Redesigning a minibinder against GTP cyclohydrolase

The target is GTP cyclohydrolase from Streptococcus, possibly one domain of it, and the starting binder is a 67-residue minibinder.

Target sequence: MAFQKTKGRYASFGIATSLPPELIDTFWEIIDHYLKGVFPLNSILTFKIIKNNNYLSYEYFDRKAGTRIVFDYKARFDPFYPETVYIVDNSGIETILLPHELN

Starting binder sequence: MRRVRIRVEFTPELDPGEARRRAEELLRRFLAKMERAVRRGEARLLSVEPEFEPGRARVFPAVLELN

Predicted starting complex, target first:
């Protein structure tokens, strides 16, 4: 089960230049507070940032488990934010990536 | 981001009774995980309203406030 022994957390250059730090930190908050210990986590997590009226939501999807979780926040949606975001755990090194940065 | 509404959709290819039992188990694990945060004053659980429809175990909207 991934995301259990965190050694370091990073955002790619593409993520760091596309999202404000508060929204980047929210991904880690979701993992730590809402996913770990509740849902089994694979080494690659798939998220989307989706529009919810004037606000945004984070959507987590796990196809194998048939699970879709939407986190509605009072943060303003911006169409320039990336739609799809991956978060990868490689032996405790956890990185937030854009789709084209997934090697 | 202090307040979040969480909506869970759990639609495995299971009969409705089993899908509901799985959703109830997930809800129980969610509440257990939140117990520590609530006890430490780091979160407050505002509402949990599970919804179940035929053929699907669905959505338990939860509104949480993190400090």
């Amino acid at each position: 089960m991934a995301f259990q022994k965190t050694k370091g957390r990073y955002a790619s250059f593409g993520i760091a230049t596309s999202l404000p730090p508060e929204l980047i930190d929210t991904f880690w908050e979701i993992i730590d507070h809402y996913l770990k210990g509740v849902f089994p986590l694979n080494s690659i997590l798939t998220f989307k940032i989706i529009k919810n009226n004037n606000y945004l939501s984070y959507e987590y999807f796990d196809r194998k488990a048939g699970t879709r979780i939407v986190f509605d926040y009072k943060a303003r949606f911006d169409p320039f934010y990336p739609e799809t975001v991956y978060i990868v755990d490689n032996s405790g090194i956890e990185t937030i990536l854009l789709p084209h940065e997934l090697n | 981001m202090r307040r979040v509404r969480i909506r869970v959709e759990f639609t495995p290819e299971l009969d409705p009774g089993e899908a509901r039992r799985r959703a109830e188990e997930l809800l129980r694990r969610f509440l257990a995980k939140m117990e520590r945060a609530v006890r430490r004053g780091e979160a407050r659980l505002l509402s949990v309203e599970p919804e179940f429809e035929p053929g699907r175990a669905r959505v338990f909207p939860a509104v949480l406030e993190l400090n």

Every structure here is a model, and whether a substitution strengthens, weakens or preserves binding is a computed judgment, not a laboratory measurement.

Problem: Helix 1 of the binder rests Leu26 on the target's Phe39. Further along, Lys33 hydrogen-bonds to the backbone of the target's Asp32 and Lys36 and lies against His33, Lys36 and Val38. What happens with L26F + K33R?

Solution: The pair is predicted to be tolerated, with no clear gain or loss, so the starting design remains the incumbent. The model gives no reliable placement for the new side chains. Both substitutions keep the general character of the position, hydrophobic at 26 and positively charged at 33, which may be why little changes.

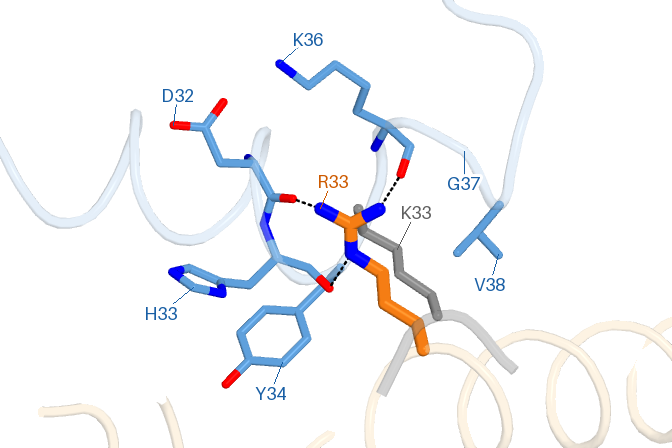
Close-up of K33R, with the old side chain in gray, the new one in orange and the target's Asp32, His33, Tyr34, Lys36, Gly37 and Val38 in blue. Dashes in these pictures mark polar contacts in a single prediction; some don't hold up in repeat predictions, and the text doesn't count them.

Problem: Strand 1 of the binder runs along a target strand. The backbones of Arg7 and Glu9 hydrogen-bond to the backbones of the target's Val70 and Arg68, while their side chains form salt bridges with Asp72 and Arg68. Arg7 also lies against Val70. Can both charges be reversed, as R7E + E9K?

Solution: Predicted binding is about level with the incumbent, which stays in place. That is surprising, since each new charge matches that of its old partner. The new contacts can't be read with confidence, but backbone hydrogen bonds don't require a particular side chain, and their survival could soften the loss.

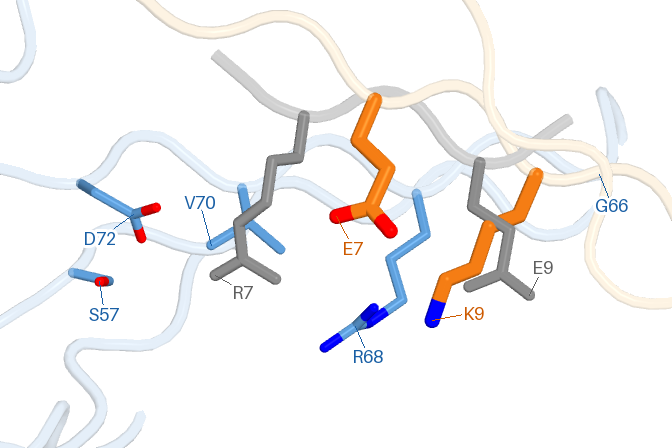
Close-up of R7E + E9K, the variant laid onto the earlier design's pose, with the target's Ser57, Gly66, Arg68, Val70 and Asp72.

Problem: Near the end of the binder, in a loop, Leu66 touches the target's His33. Does this spot need a hydrophobic side chain, or will L66D do?

Solution: Computed binding neither rises nor falls appreciably, and the incumbent is unchanged. No dependable new contact emerges from the model. Leu66 makes only one contact to begin with, so this position probably contributes little.

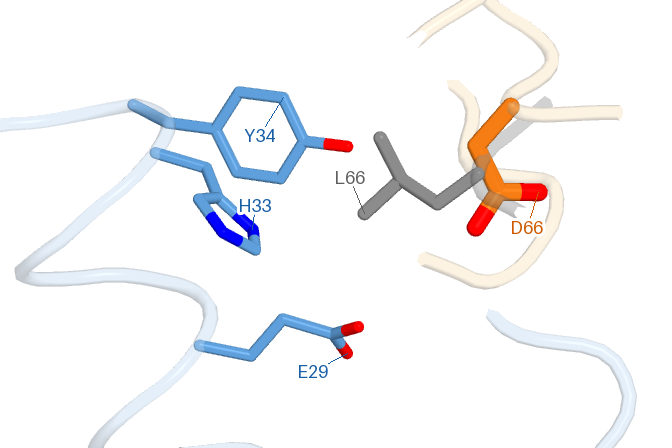
Close-up of L66D, with the target's Glu29, His33 and Tyr34.

Problem: Met1 sits in a loop at the start of the binder, only just within reach of the target's Glu29. What does trimming it, as M1A, do?

Solution: This candidate is predicted to perform on a par with the incumbent, which is kept. Ala1 makes no lasting contact. Elsewhere in the model, the binder's Arg2 forms a salt bridge with the target's Glu29, and Phe10 settles against Thr67. Since Met1 offers so little contact, its loss is plausibly cheap.

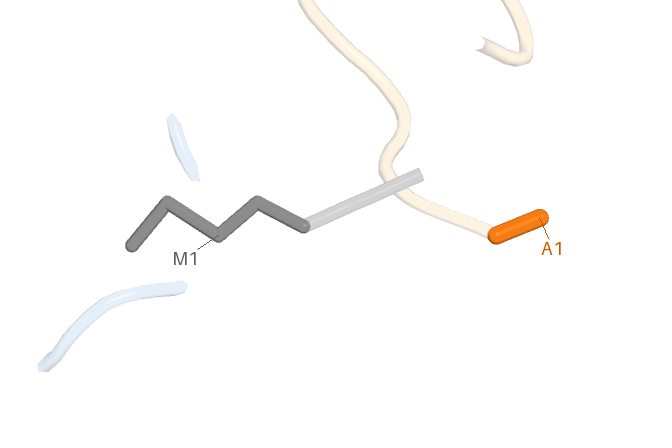
Close-up of M1A, the old binder laid onto the new pose, with no target residue close enough to be drawn.

Problem: On strand 1, Arg3 grazes the target's Asp72 and Tyr73. Arg5 lies against Asp72 and shares a backbone-to-backbone hydrogen bond with it. How does R3A + R5K fare?

Solution: The two substitutions together are predicted to be tolerated, and the incumbent stands. Ala3 still grazes the same two residues, and Lys5 retains both the backbone hydrogen bond and the contact with Asp72. Lysine also preserves the positive charge beside that aspartate, a likely reason for the small effect.

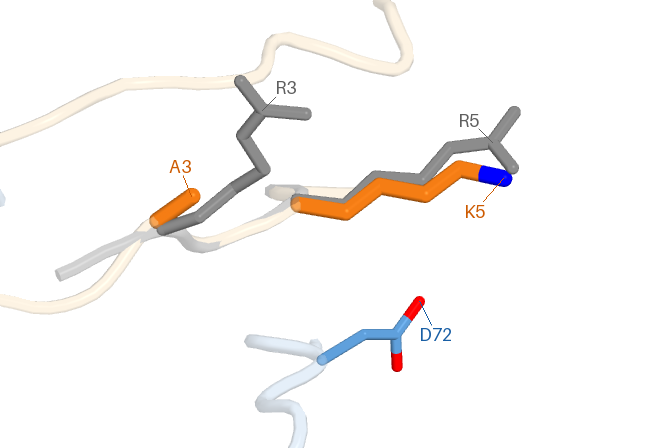
Close-up of R3A + R5K, with the target's Asp72.

Problem: Val4, on strand 1, nestles against the target's Tyr34, Phe71 and Tyr73. Arg7, on the same strand, has its backbone bond and side-chain contact with Val70 and its salt bridge with Asp72. What follows from V4L + R7E?

Solution: This candidate comes out behind in the prediction and is dropped. Its new contacts are too uncertain to interpret. R7E appeared earlier, beside E9K, without a clear penalty, so leucine's extra bulk at position 4 is a suspect, though the pair doesn't isolate it.

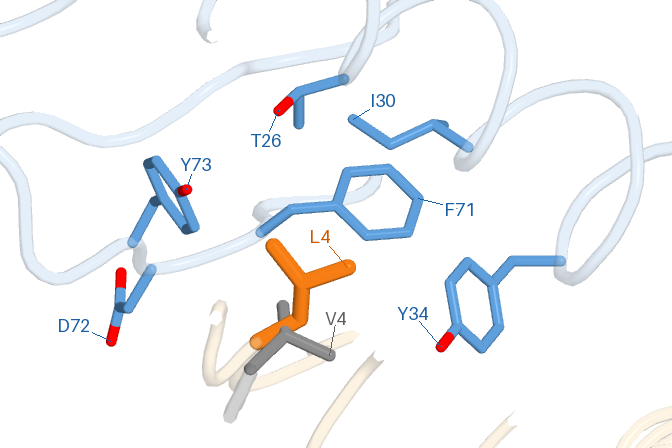
Close-up of V4L, with the target's Thr26, Ile30, Tyr34, Phe71, Asp72 and Tyr73.

Problem: Val4 still meets Tyr34, Phe71 and Tyr73 of the target, and Phe30, on helix 1, presses against the target's Val38. Can an aromatic ring move from one site to the other, as V4Y + F30L?

Solution: Predicted binding is weaker, and the incumbent is retained. The model offers no trustworthy view of either new side chain. Tyrosine is much larger than valine and leucine lacks phenylalanine's ring, so either change could be costly; the pair can't say which.

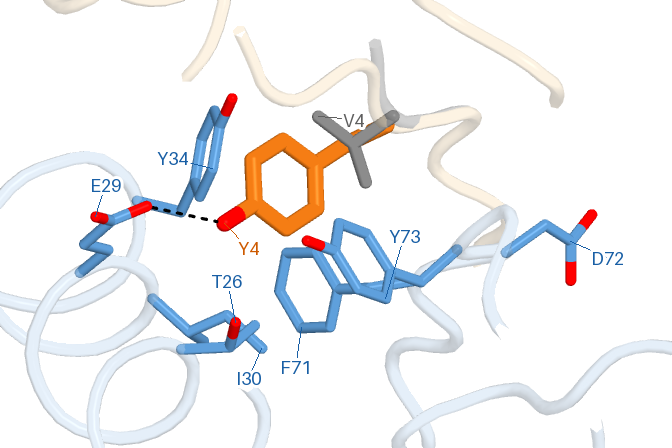
Close-up of V4Y, with the target's Thr26, Glu29, Ile30, Tyr34, Phe71, Asp72 and Tyr73.

Problem: Phe30 can also be tested alone. What happens to its contact with the target's Val38 if the side chain is cut back to a methyl group, as F30A?

Solution: The substitution is predicted to be damaging, and the incumbent stays. Here nothing else has changed, so the loss belongs to position 30. Alanine's placement isn't resolved reliably, but it offers far less hydrophobic surface than phenylalanine, a likely source of the penalty.

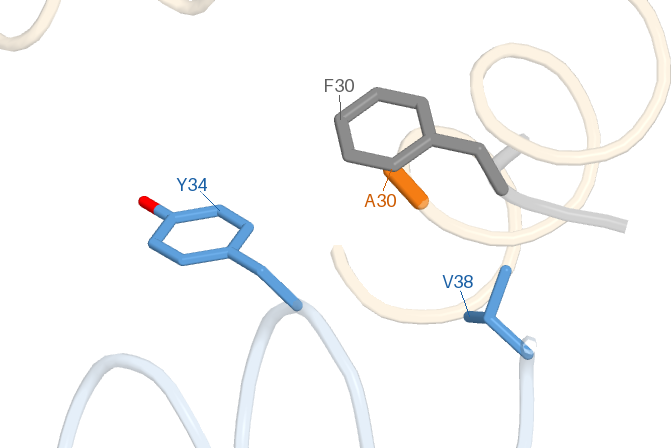
Close-up of F30A, with the target's Tyr34 and Val38.

Problem: Arg7 pairs with the target's Val70 through its backbone and with Asp72 through its charge. Leu64, on strand 3 of the binder, touches Tyr34. What if both become uncharged and hydrophobic, as R7I + L64F?

Solution: The computation finds no real difference, so nothing is carried forward. The backbone of Ile7 now hydrogen-bonds to the target's Arg68 instead of Val70, and Phe64 has no steady contact. Val4 loses Tyr73 and Leu66 loses His33, but the binder's Phe30 and Met34 both move onto Tyr34. Those gains may offset the losses.

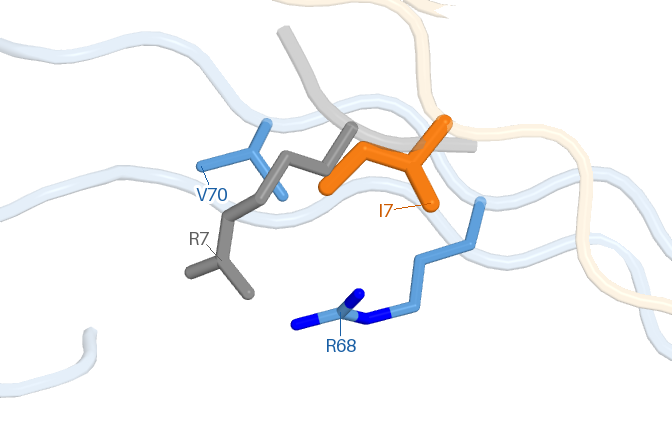
Close-up of R7I, the old binder laid onto the new pose, with the target's Arg68 and Val70.

Problem: Glu9 holds the target's Arg68 by a backbone hydrogen bond and a salt bridge, while Phe30 covers Val38. How does E9D + F30Q, one shorter acid and one polar side chain, compare?

Solution: Computed binding goes down, and the incumbent is kept. No new contact can be assigned with confidence. Glutamine is a poor replacement for a hydrophobic ring, and F30A has already done badly by itself, so F30Q may account for much of the loss; E9D's share is unknown.

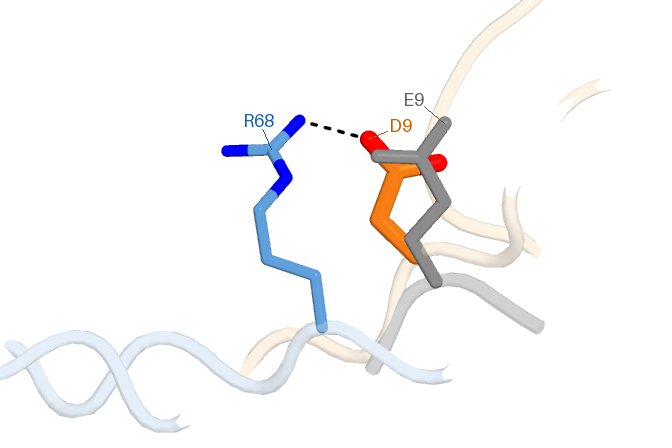
Close-up of E9D, with the target's Arg68.

Problem: Leu26 touches the target's Phe39 from helix 1. Glu35, at position 35 of the same helix, has no steady contact with the target. What does L26F + E35R do?

Solution: The pair is predicted to bind more tightly and becomes the new incumbent. Phe26 keeps the contact with Phe39, and Arg35 still touches nothing on the target. An aromatic side chain facing another aromatic one is a reasonable explanation, but the contribution of E35R can't be separated out.

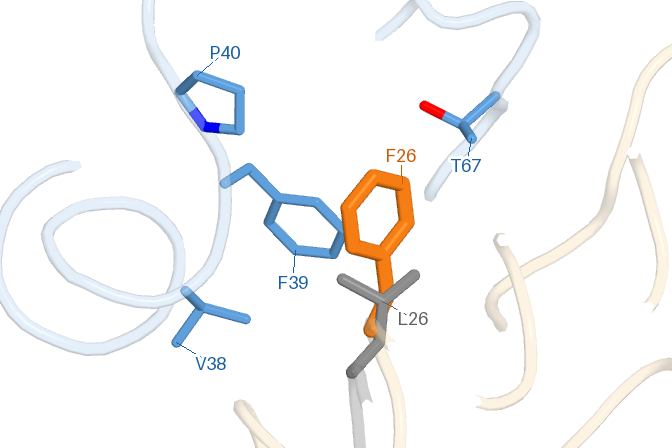
Close-up of L26F, with the target's Val38, Phe39, Pro40 and Thr67.

Problem: In the current incumbent, Arg7 keeps its bonds to the target's Val70 and Asp72, and Arg22, on helix 1, hydrogen-bonds to the backbone of Ala65. Can two aromatic residues replace them, as R7W + R22Y?

Solution: This candidate is predicted to bind more weakly, leaving the incumbent in place. The model doesn't settle the new contacts. Both arginines lose their positive charge and gain a bulky ring, which may fit poorly, but the two effects can't be told apart.

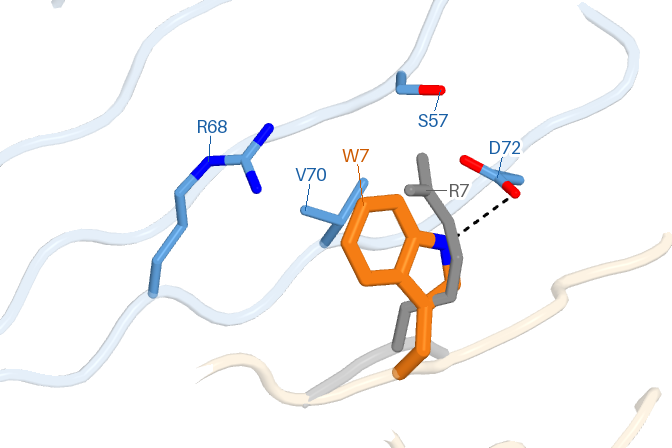
Close-up of R7W, with the target's Ser57, Arg68, Val70 and Asp72.

Problem: Leu14, in a loop of the binder, only brushes the target's Ala65 and Gly66. Glu49, on strand 2, has no steady contact. What comes of L14D + E49R?

Solution: The pair comes out far ahead in the prediction and is carried forward. Neither new side chain holds a steady contact. Elsewhere, the binder's Phe10 gains the target's Phe39, and Glu65 hydrogen-bonds to Tyr34 despite sitting near the like-charged Glu29. Glu9 loses its salt bridge with Arg68, and Thr11 its packing on Gly66. These contacts don't explain so large a gain.

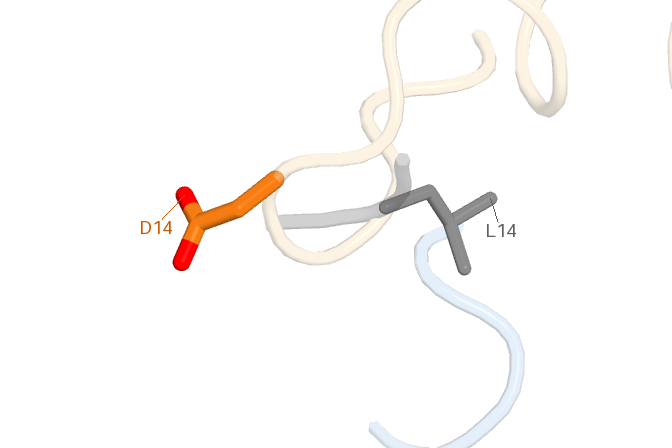
Close-up of L14D, the old binder laid onto the new pose, with no target residue close enough to be drawn.

Problem: Arg22 now both hydrogen-bonds to the backbone of the target's Ala65 and lies against that residue. Would a shorter, ring-shaped polar side chain serve, as R22H?

Solution: The substitution is predicted to be severely damaging, and the incumbent remains. His22 only skims Ala65, and the hydrogen bond is gone. Glu9 regains its salt bridge with the target's Arg68, yet that doesn't rescue the candidate. Histidine's shorter reach is a plausible cause.

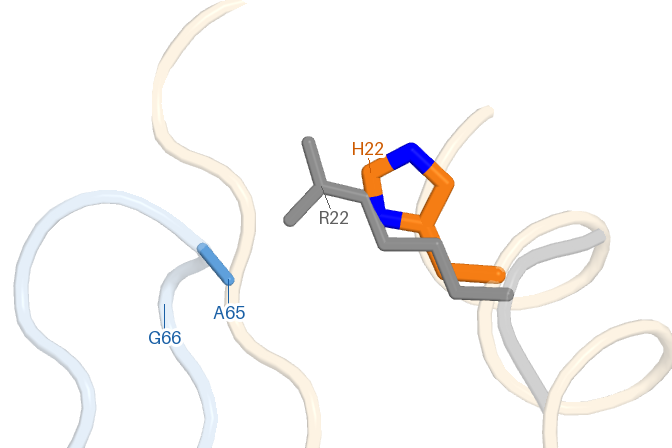
Close-up of R22H, with the target's Ala65 and Gly66.

Problem: The same Arg22, with the same hold on Ala65, can instead become long, flexible and uncharged. How does R22M compare?

Solution: Predicted binding is stronger, and R22M joins the incumbent. Met22 also gives up the hydrogen bond, making only light contact with the target's Ala65 and Thr67. Glu65 gains a hydrogen bond to Tyr73 while losing its packing on Tyr34. Methionine's length and hydrophobic character may suit this spot, though such light contacts explain the gain only in part.

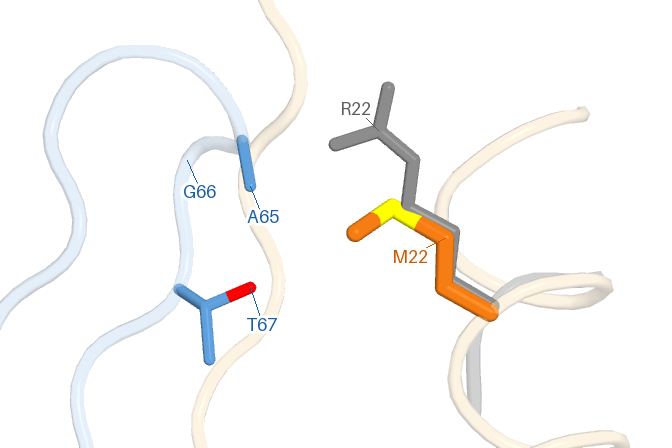
Close-up of R22M, with the target's Ala65, Gly66 and Thr67.

Problem: At the start of strand 1, Arg2 hydrogen-bonds to the target's Thr26, forms a salt bridge with Glu29 and lies against Tyr73. Glu9 again has both its backbone bond and its salt bridge with Arg68. What if both charges go, as R2N + E9S?

Solution: Computed binding drops sharply, and the incumbent is unchanged. Asn2 has no steady contact, while Ser9 keeps only the backbone hydrogen bond to Arg68. Arg5 gains contact with Asp72, but Glu65 loses its bond to Tyr73. Losing two salt bridges at once is a likely reason, with the blame undivided.

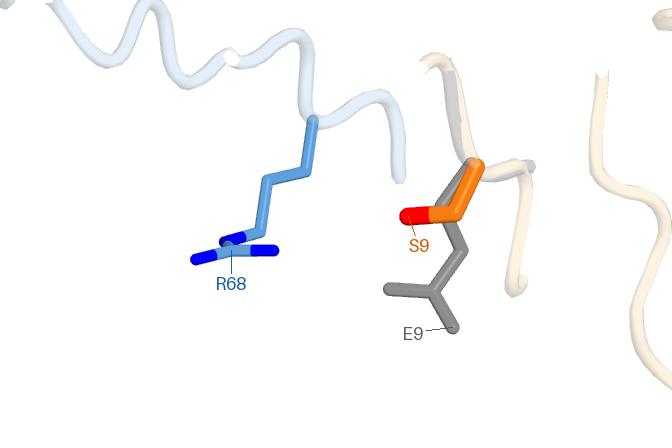
Close-up of E9S, with the target's Arg68.

Problem: Val4 keeps its place among the target's Tyr34, Phe71 and Tyr73, and Phe26 now reaches both Val38 and Phe39. What does V4F + F26I, a ring gained and a ring lost, do?

Solution: The candidate falls far behind in the prediction and is set aside. Its contacts can't be modelled reliably. Phenylalanine may be too large for position 4, and isoleucine gives up the aromatic ring at 26; the result doesn't separate them.

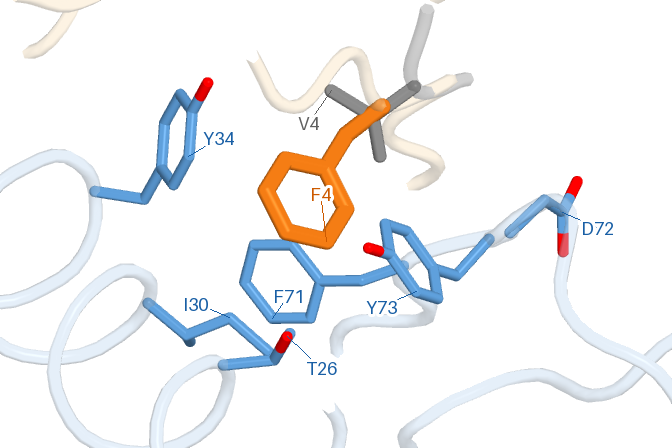
Close-up of V4F, with the target's Thr26, Ile30, Tyr34, Phe71, Asp72 and Tyr73.

Problem: Ile6 sits beside Val4 on strand 1 and shares its contacts with the target's Tyr34 and Phe71. Could a smaller neighbor make room for the ring, as V4F + I6V?

Solution: Predicted binding is again much weaker, and the incumbent holds. Phe4 actually touches more of the target, adding Thr26, Glu29 and Ile30, and Val6 keeps both of its contacts. Yet Met34 leaves Tyr34 and Glu65 loses its bond to Tyr73. The larger ring may disturb its surroundings, so more contact at one position needn't mean a better interface.

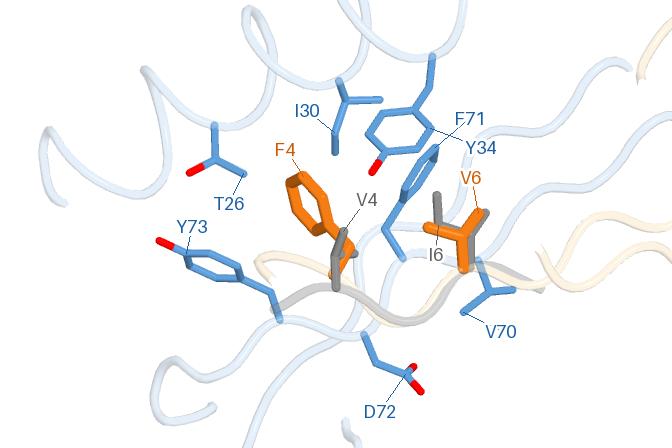
Close-up of V4F + I6V, with the target's Thr26, Ile30, Tyr34, Val70, Phe71, Asp72 and Tyr73.

The overall best is therefore the incumbent carrying L14D + R22M + L26F + E35R + E49R, predicted to bind far more tightly than the starting design.

Final binder sequence: MRRVRIRVEFTPEDDPGEARRMAEEFLRRFLAKMRRAVRRGEARLLSVRPEFEPGRARVFPAVLELN

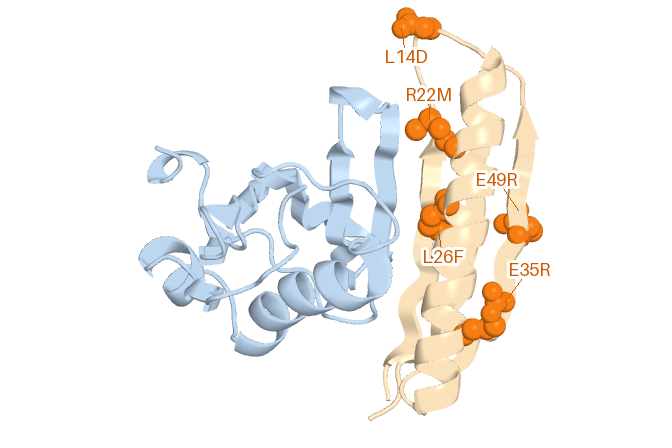
The whole final complex, with the target in pale blue, the binder in pale orange and the side chains that differ from the start as orange spheres.

What does this target want from a binder? The predictions favor a strand that pairs with the target's Arg68, Val70 and Asp72 through the backbones of positions 5, 7 and 9. Position 4 favors compact valine against Tyr34, Phe71 and Tyr73: leucine, tyrosine and phenylalanine all fall behind, though always alongside another substitution. Position 6 supplies a hydrophobic contact in the same patch.

On helix 1, position 30 favors phenylalanine, and cutting it to alanine is damaging by itself. Phenylalanine also looks suitable at 26, facing Val38 and Phe39, though its benefit was never isolated. Position 22 favors methionine over arginine, and histidine should be avoided there. At position 33, a long, positively charged side chain suits the backbone of Asp32 and Lys36.

A positive charge at position 2 suits Glu29, and a negative one at 9 suits Arg68, but removing both together leaves their separate worth open. Charge reversal at 7 and 9 is tolerated as a pair, so those salt bridges aren't strict requirements. Positions 1, 3 and 66 look forgiving. Finally, L14D + E49R is worth keeping as a pair, even though its large predicted benefit has no clear explanation in the contacts.